Q: A tyrosine sits on a strand of the target, an organic solvent tolerance-like N-terminal domain-containing protein, and the binder is a nanobody. How do they meet?

Target: MIKKILSLFLACSLYAGEPDDLVINSDKVNIANNENKVIFSENISIDSGMVLINANKAIYDNDTKIIEITGNPSSLKSLDNKKDFYGSASKIVFYNNEKVHLIGNAKMKYDNMTISSEKIIFSPSSGFIESN

Starting binder: QVQLVESGGGLVQPRGSLRLSCAASGFTFFPNLISWYRQAPGKEREMVSTIIDSIKSKNYSDSVKGRFTISRDNAKNTVYLHMNSLKPEDTAVYYCNARDGSLNPWGQGTQVTVSS

Here is the predicted structure of the unmutated complex.
């Protein structure tokens, strides 16, 4: 019961897909020597509760909680069918559900618009998009 | 004053099971990133499993996937390594490690010996 209650406590926090929880899956994980960073390699999947990111490599910074993601290309898509967005770039920097940077041949399709730039700043929570 | 203490090692038969514990003390908060490593005689220390609580990430080396499971009990400030289907190749000293800013503390290790 107590172990199930602890799982239920996490499930009570997780069953609704909490906005602050990130789930990272990969085939391989290494921890960088003398650094507070975790390197995820091969078949990266990052679920933020609002977006799903797929890529080849991710570096998690345990100090800042920022994730630097790279792929050929890295991709990002909405988890909500009502908000249909898709993005791709060589690199994605995930700060949180309010701030994501798409860098390097960045493309974003959102609400019948297509944006291409070297850098796109995107807010999954608000839908705000900025490009240079 | 930060400390990690491993326990639960021992001598076990092949295909047996063991549960290792890593108890943390002296930290302001139970560290977010805790890992198990192992070192066999004459070999380099290698990562076995990592748990990152903030992103609900549990990760395993290829050599232990499907056999080992990492878990965390925040109330007890303890991380566990559940080892099943043990093989002679799993014989090593097992260490836990935490990453907390610039701090990189290690435990003293616990010996796991899988007889042949």
């Amino acid at each position: 019961m107590i172990k199930k209650i602890l799982s239920l406590f996490l499930a009570c926090s997780l069953y609704a897909g909490e906005p602050d929880d990130l789930v990272i899956n990969s085939d391989k994980v290494n921890i960088a020597n003398n650094e507070n960073k975790v390197i995820f390699s091969e078949n990266i999947s990052i679920d933020s509760g609002m977006v799903l990111i797929n890529a080849n490599k991710a570096i998690y910074d345990n100090d800042t909680k920022i994730i630097e993601i790279t792929g050929n290309p890295s991709s990002l898509k909405s988890l909500d069918n009502k908000k249909d967005f898709y993005g791709s770039a060589s690199k994605i920097v995930f700060y949180n559900n309010e701030k994501v940077h798409l860098i390097g041949n960045a493309k974003m399709k959102y609400d019948n618009m297509t944006i291409s730039s070297e850098k796109i700043i995107f807010s999954p929570s608000s839908g705000f998009i900025e490009s240079n | 004053q930060v400390q990690l203490v491993e326990s639960g090692g021992g001598l076990v038969q092949p295909r047996g099971s063991l549960r290792l514990s890593c108890a943390a003390s002296g930290f302001t908060f139970f560290p977010n990133l805790i890992s198990w490593y192992r070192q066999a005689p004459g070999k380099e220390r290698e990562m076995v499993s990592t748990i990152i609580d903030s992103i609900k990430s549990k990760n395993y080396s290829d050599s232990v996937k499907g056999r080992f499971t990492i878990s965390r009990d925040n109330a007890k400030n303890t991380v566990y390594l559940h080892m099943n289907s043990l093989k002679p190749e799993d014989t090593a000293v097992y260490y836990c490690n935490a990453r907390d800013g610039s701090l990189n503390p290690w435990g003293q290790g616990t010996q796991v010996t899988v007889s042949s």

A: That tyrosine, target Y60, hydrogen-bonds to binder N32 in CDR1 and S54 in CDR2, numbering sequentially along each chain. Binder I52 and I55 rest against it and neighbouring hydrophobic residues. All structures and shifts in binding here are computed, and none has been checked by experiment.

Q: With the starting binder as the baseline, do S35G and S54D raise, lower or preserve binding?

A: They lower predicted binding sharply. Binder S35 only grazes target I31, while S54 bonds to target Y60. The variant cannot be placed reliably, so its contacts are unknown.

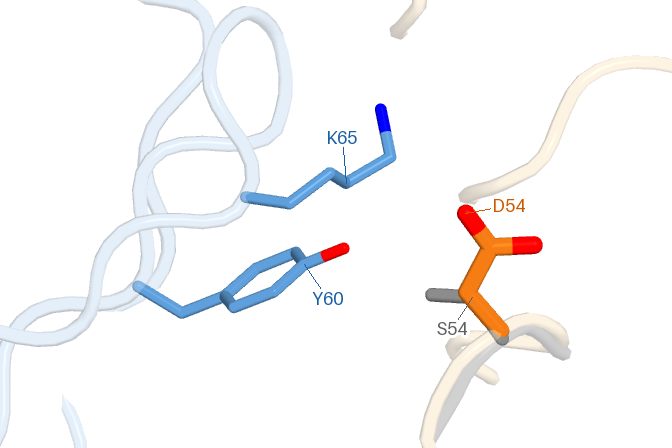
S54D on the baseline pose near target Y60 and K65, with the old side chain gray, the new orange and the target blue. In every panel, a dashed line is a polar contact in that particular model; the discussion ignores those that don't recur across predictions.

Q: True or false: with N32K and T50A, the binder no longer binds as well.

A: True, it is predicted to bind less well. Lysine loses asparagine's hydrogen bonds to target Y60 and N62, a plausible cause, while alanine brushes target I31 as threonine does.

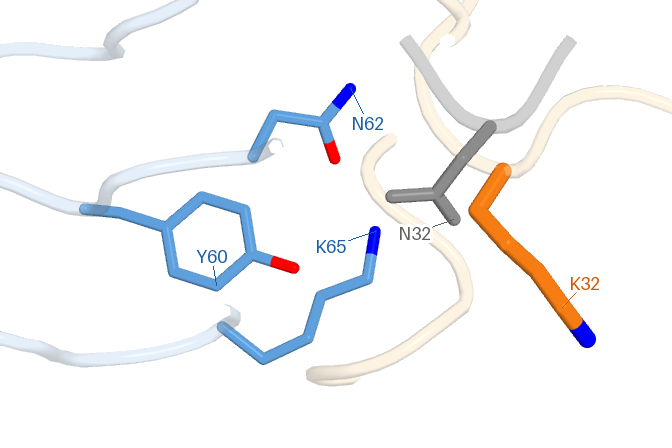
N32K beside target Y60, N62 and K65.

Q: Do T50N and D100I leave binding intact?

A: No, they badly impair modelled binding. The original residues merely skim target I31 and N36, respectively, and no dependable pose emerges, so the contacts don't explain it.

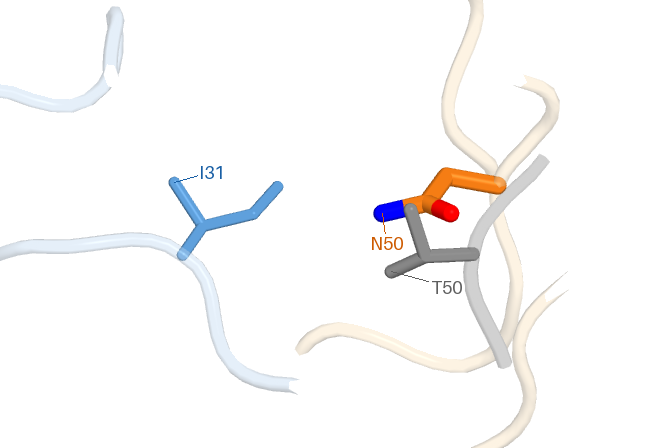
T50N beside target I31.

Q: What happens when the binder carries N32Q and R99K?

A: Predicted binding deteriorates. N32 bonds to target Y60 and N62, and R99, in CDR3, to the backbone of target A32 and E35. Though conservative, the pair leaves the pose uncertain.

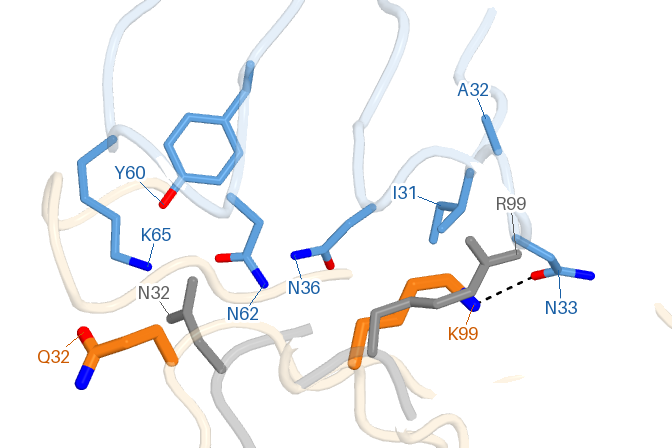
R99K and N32Q near target A32, Y60 and N62.

Q: In your opinion, do S57N and R99W push affinity up or down?

A: Down, by prediction. Asparagine in CDR2 meets target I24 more fully, but tryptophan trades arginine's hydrogen bonds for packing on target N33, N34 and N36, and binder I55 leaves target I24.

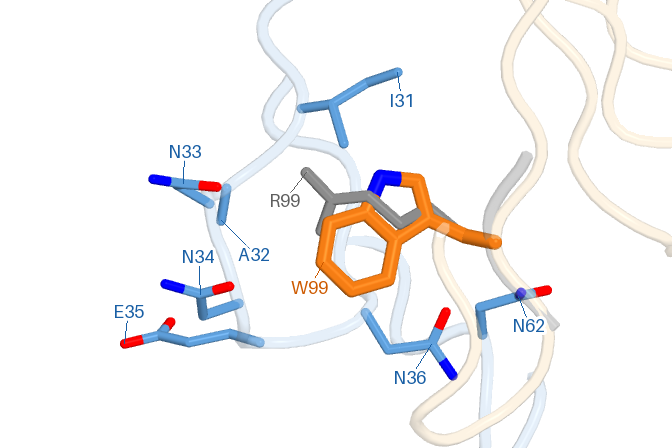
R99W beside target N33, N34 and N36.

Q: Do N32V and T50Y raise, lower or preserve binding?

A: They lower computed binding greatly. Valine cannot make asparagine's side-chain bonds to target Y60 and N62, and tyrosine may crowd target I31, though there is no trustworthy pose to check.

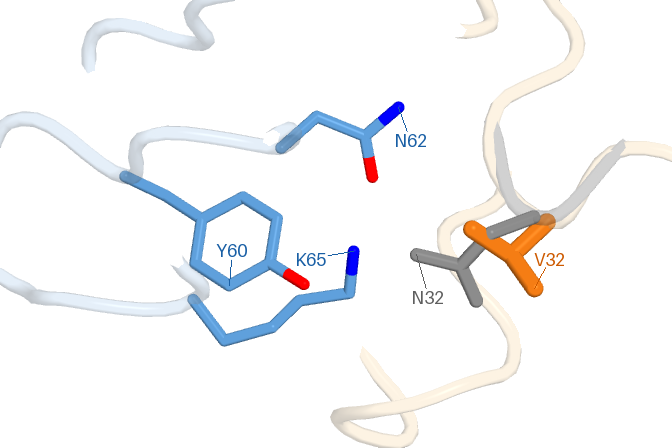
N32V on the baseline pose near target Y60 and N62.

Q: True or false: S35R with T50W weakens binding.

A: True, as modelled. Both positions start out grazing target I31. Arginine now bonds to the backbone of target N33 and E35, and tryptophan covers target V29 and I31. But the pose shifts, parting binder L33 from target V38 and binder R99 from target A32 and E35, which may outweigh those gains.

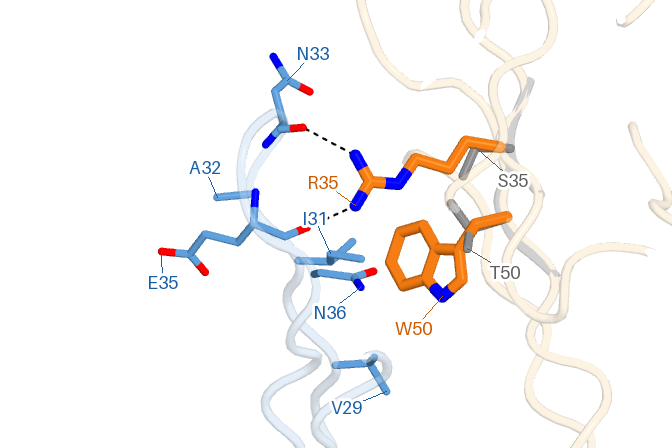
S35R and T50W near target V29, I31, N33 and E35, with the old binder on the new pose.

Q: Does binding stay intact with S54T and I55R?

A: No, it is predicted to suffer severely. Binder I55 nestles among target L22, I24, F40 and Y60, where a charge is probably unwelcome, and threonine may disturb the bond to Y60. The new pose is unresolved.

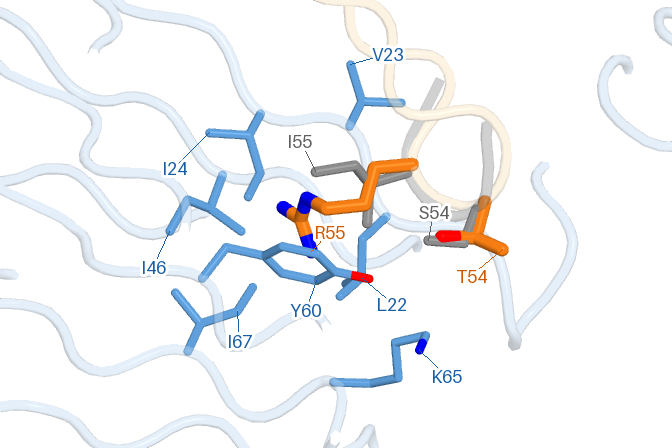
I55R and S54T on the baseline pose near target L22, I24 and Y60.

Q: What happens with N32K and I55M?

A: Predicted binding falls steeply. The pair alters both a hydrogen-bond partner of target Y60 and the hydrophobic packing beside it, and no convincing pose remains.

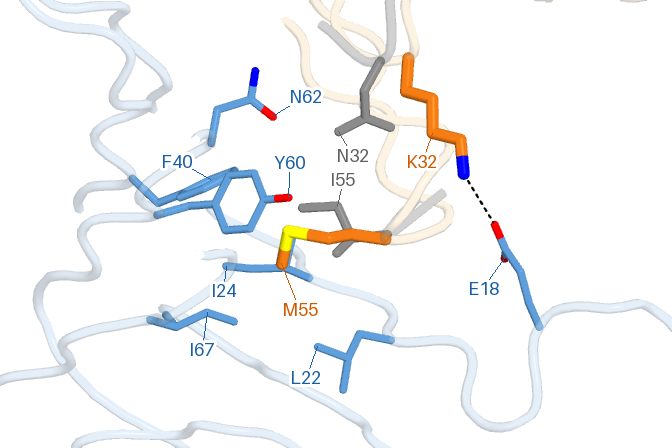
I55M and N32K near target L22, F40, Y60 and N62.

Q: Would you say I52V and K56I push affinity up or down?

A: Far down, in the prediction. Binder I52 lies against target V38 and Y60, while K56 skims target D21 and L22. Valine may be too short, but the variant's placement is unclear.

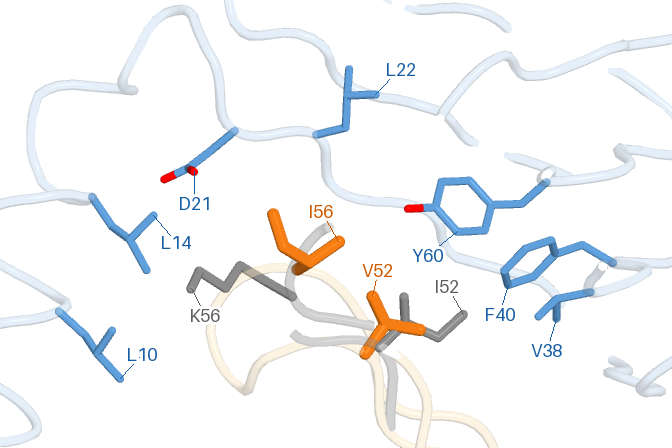
K56I and I52V on the baseline pose near target D21, V38 and Y60.

Q: Do L33H and S54T raise, lower or preserve binding?

A: They lower expected binding substantially. Binder L33 leans on target V38 and N62, and polar histidine may fit poorly there. Threonine could equally be responsible, and no reliable pose is available.

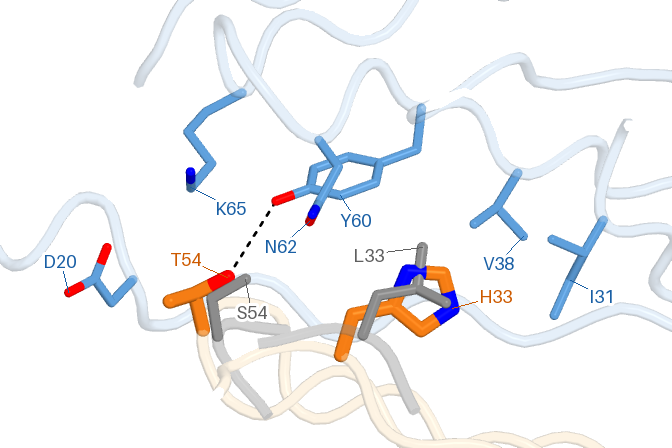
S54T and L33H near target V38, Y60 and N62.

Q: True or false: with I52V and N59D, binding falls short of the baseline.

A: True, according to the prediction. Valine keeps target Y60 but loses V38, consistent with its shorter reach. Aspartate touches target V29 as asparagine does.

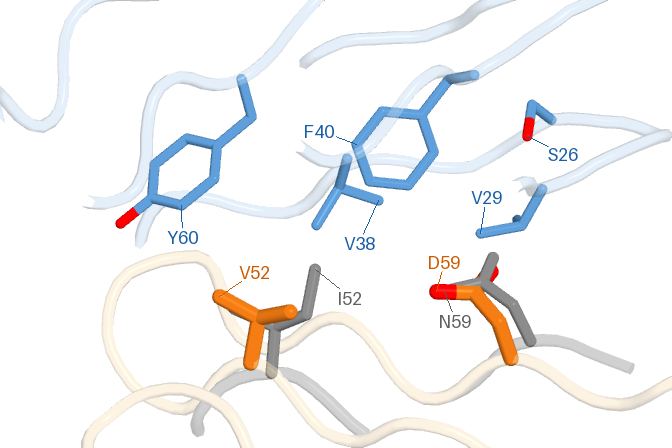
I52V and N59D near target V29, V38 and Y60.

Q: Do S57Y and N59W leave binding intact?

A: Yes, and they are predicted to improve it, making this the baseline. Tyrosine packs against target I24 and F40, which serine hardly reaches, and tryptophan adds target I31 to the V29 contact as the pose shifts. Aromatic rings plausibly cover these hydrophobic strands better, though neither substitution is tested alone.

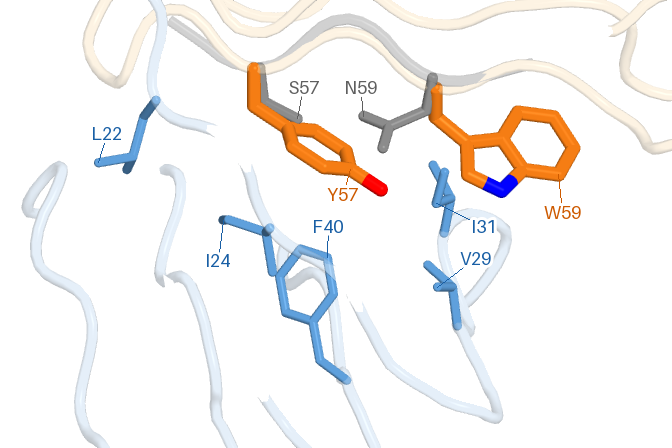
S57Y and N59W near target I24, V29, I31 and F40, with the old binder on the new pose.

Q: What happens when that baseline carries S54Y and Y57R?

A: Computed binding deteriorates. In a shifted pose, binder position 54 keeps target K65 but loses its bond to Y60. Arginine lies along target L22 and I24, giving up F40.

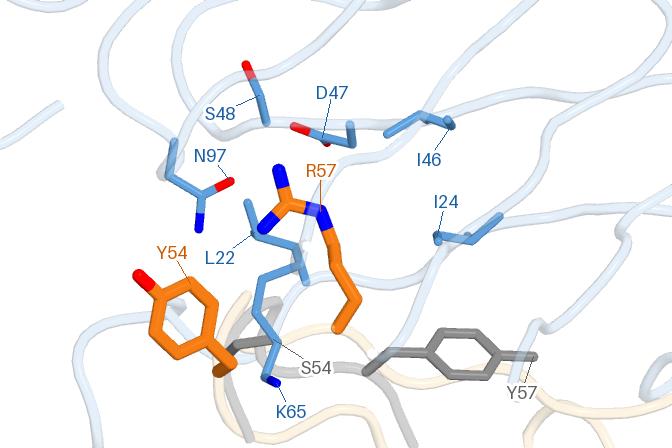
Y57R and S54Y near target L22, I24 and K65.

Q: Which way do you think I55V and R99Q push affinity?

A: Up, as predicted, and both join the baseline. Valine retains target L22 and Y60 and gains packing and a backbone-to-backbone hydrogen bond with I24, perhaps because a smaller side chain lets CDR2 sit closer. Glutamine drops arginine's bonds to target I31 and N33 but keeps the one to N62. Either substitution could drive the gain.

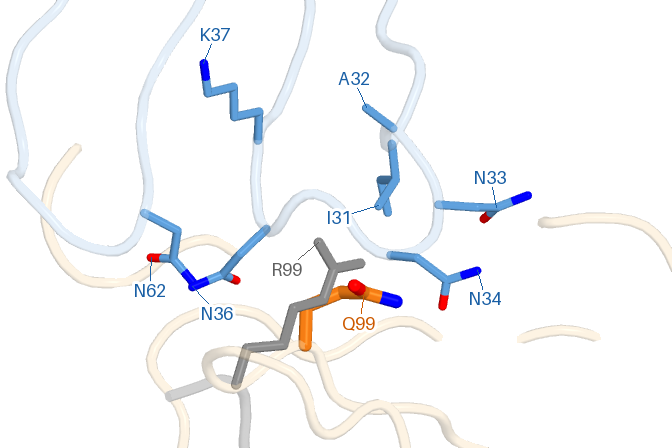
R99Q beside target I31, N33 and N62.

Q: Do W59N and Q99H raise, lower or preserve binding?

A: They lower predicted binding sharply. Asparagine still touches target V29 but loses tryptophan's bond to the target D27 backbone, and binder Y57 loses target N25. Histidine bonds to target N33 in place of N62.

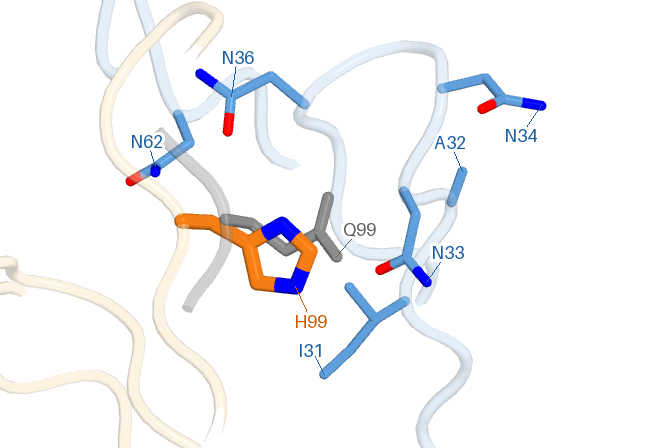
Q99H beside target I31, N33 and N62.

Q: True or false: I52P with Y57R weakens binding.

A: True, and by a large predicted margin. Binder I52 contacts target V38 and F40, while Y57 spans target I24, N25, V29 and F40 and bonds to S26. Proline may distort the backbone and arginine lacks the ring, but no credible pose confirms either explanation.

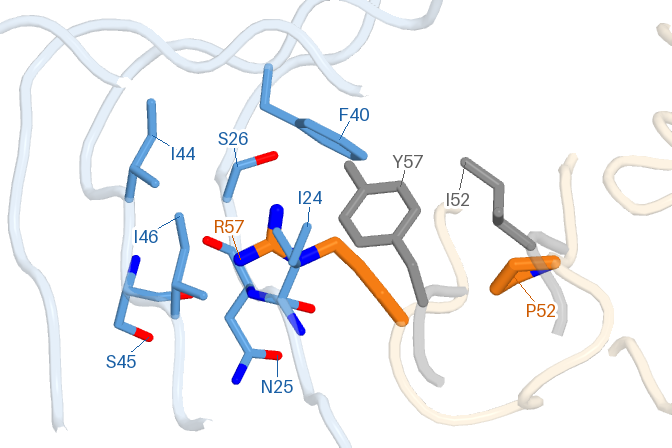
Y57R and I52P on the baseline pose near target I24, S26 and F40.

Q: Do L33I and K58T leave binding intact?

A: Yes, this step improves modelled binding, and both are kept. Isoleucine settles against target I31, V38 and N62, which leucine only brushes in the baseline, so its branching may fit better. Threonine grazes target Y15, whereas lysine has no lasting contact, and binder Q99 loses its bond to target N62. The two contributions cannot be separated.

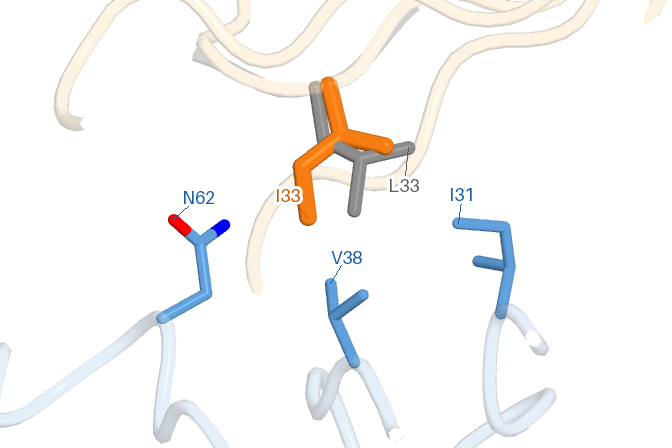
L33I beside target I31, V38 and N62.

Q: Which design comes out best?

A: The one carrying L33I, I55V, S57Y, K58T, N59W and R99Q, predicted to bind far better than the start: QVQLVESGGGLVQPRGSLRLSCAASGFTFFPNIISWYRQAPGKEREMVSTIIDSVKYTWYSDSVKGRFTISRDNAKNTVYLHMNSLKPEDTAVYYCNAQDGSLNPWGQGTQVTVSS

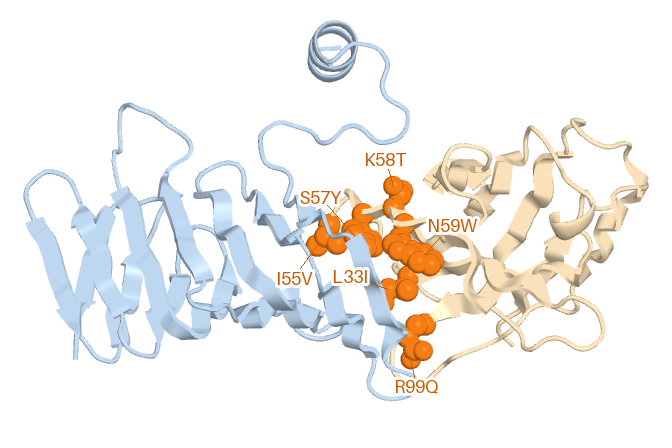
The final complex, with the target pale blue, the binder pale orange and the substituted side chains as orange spheres.

Q: What does this target want from a binder?

A: The predictions favor hydrophobic cover for its strands, mostly from CDR2. That means aromatics at binder 57 and 59, lying over target I24, V29 and F40 and hydrogen-bonding to target S26 and the D27 backbone. They also favor branched aliphatics at binder 33, 52 and 55, and small polar residues at 32 and 54 to bond with target N62 and Y60. Glutamine is accommodated at binder 99, against target N36.

They disfavor replacing binder N32, I52 or S54, or putting arginine at 55 or 57, and extra contacts need not help when existing ones are lost. Since every step pairs two substitutions, each single-position preference remains an inference.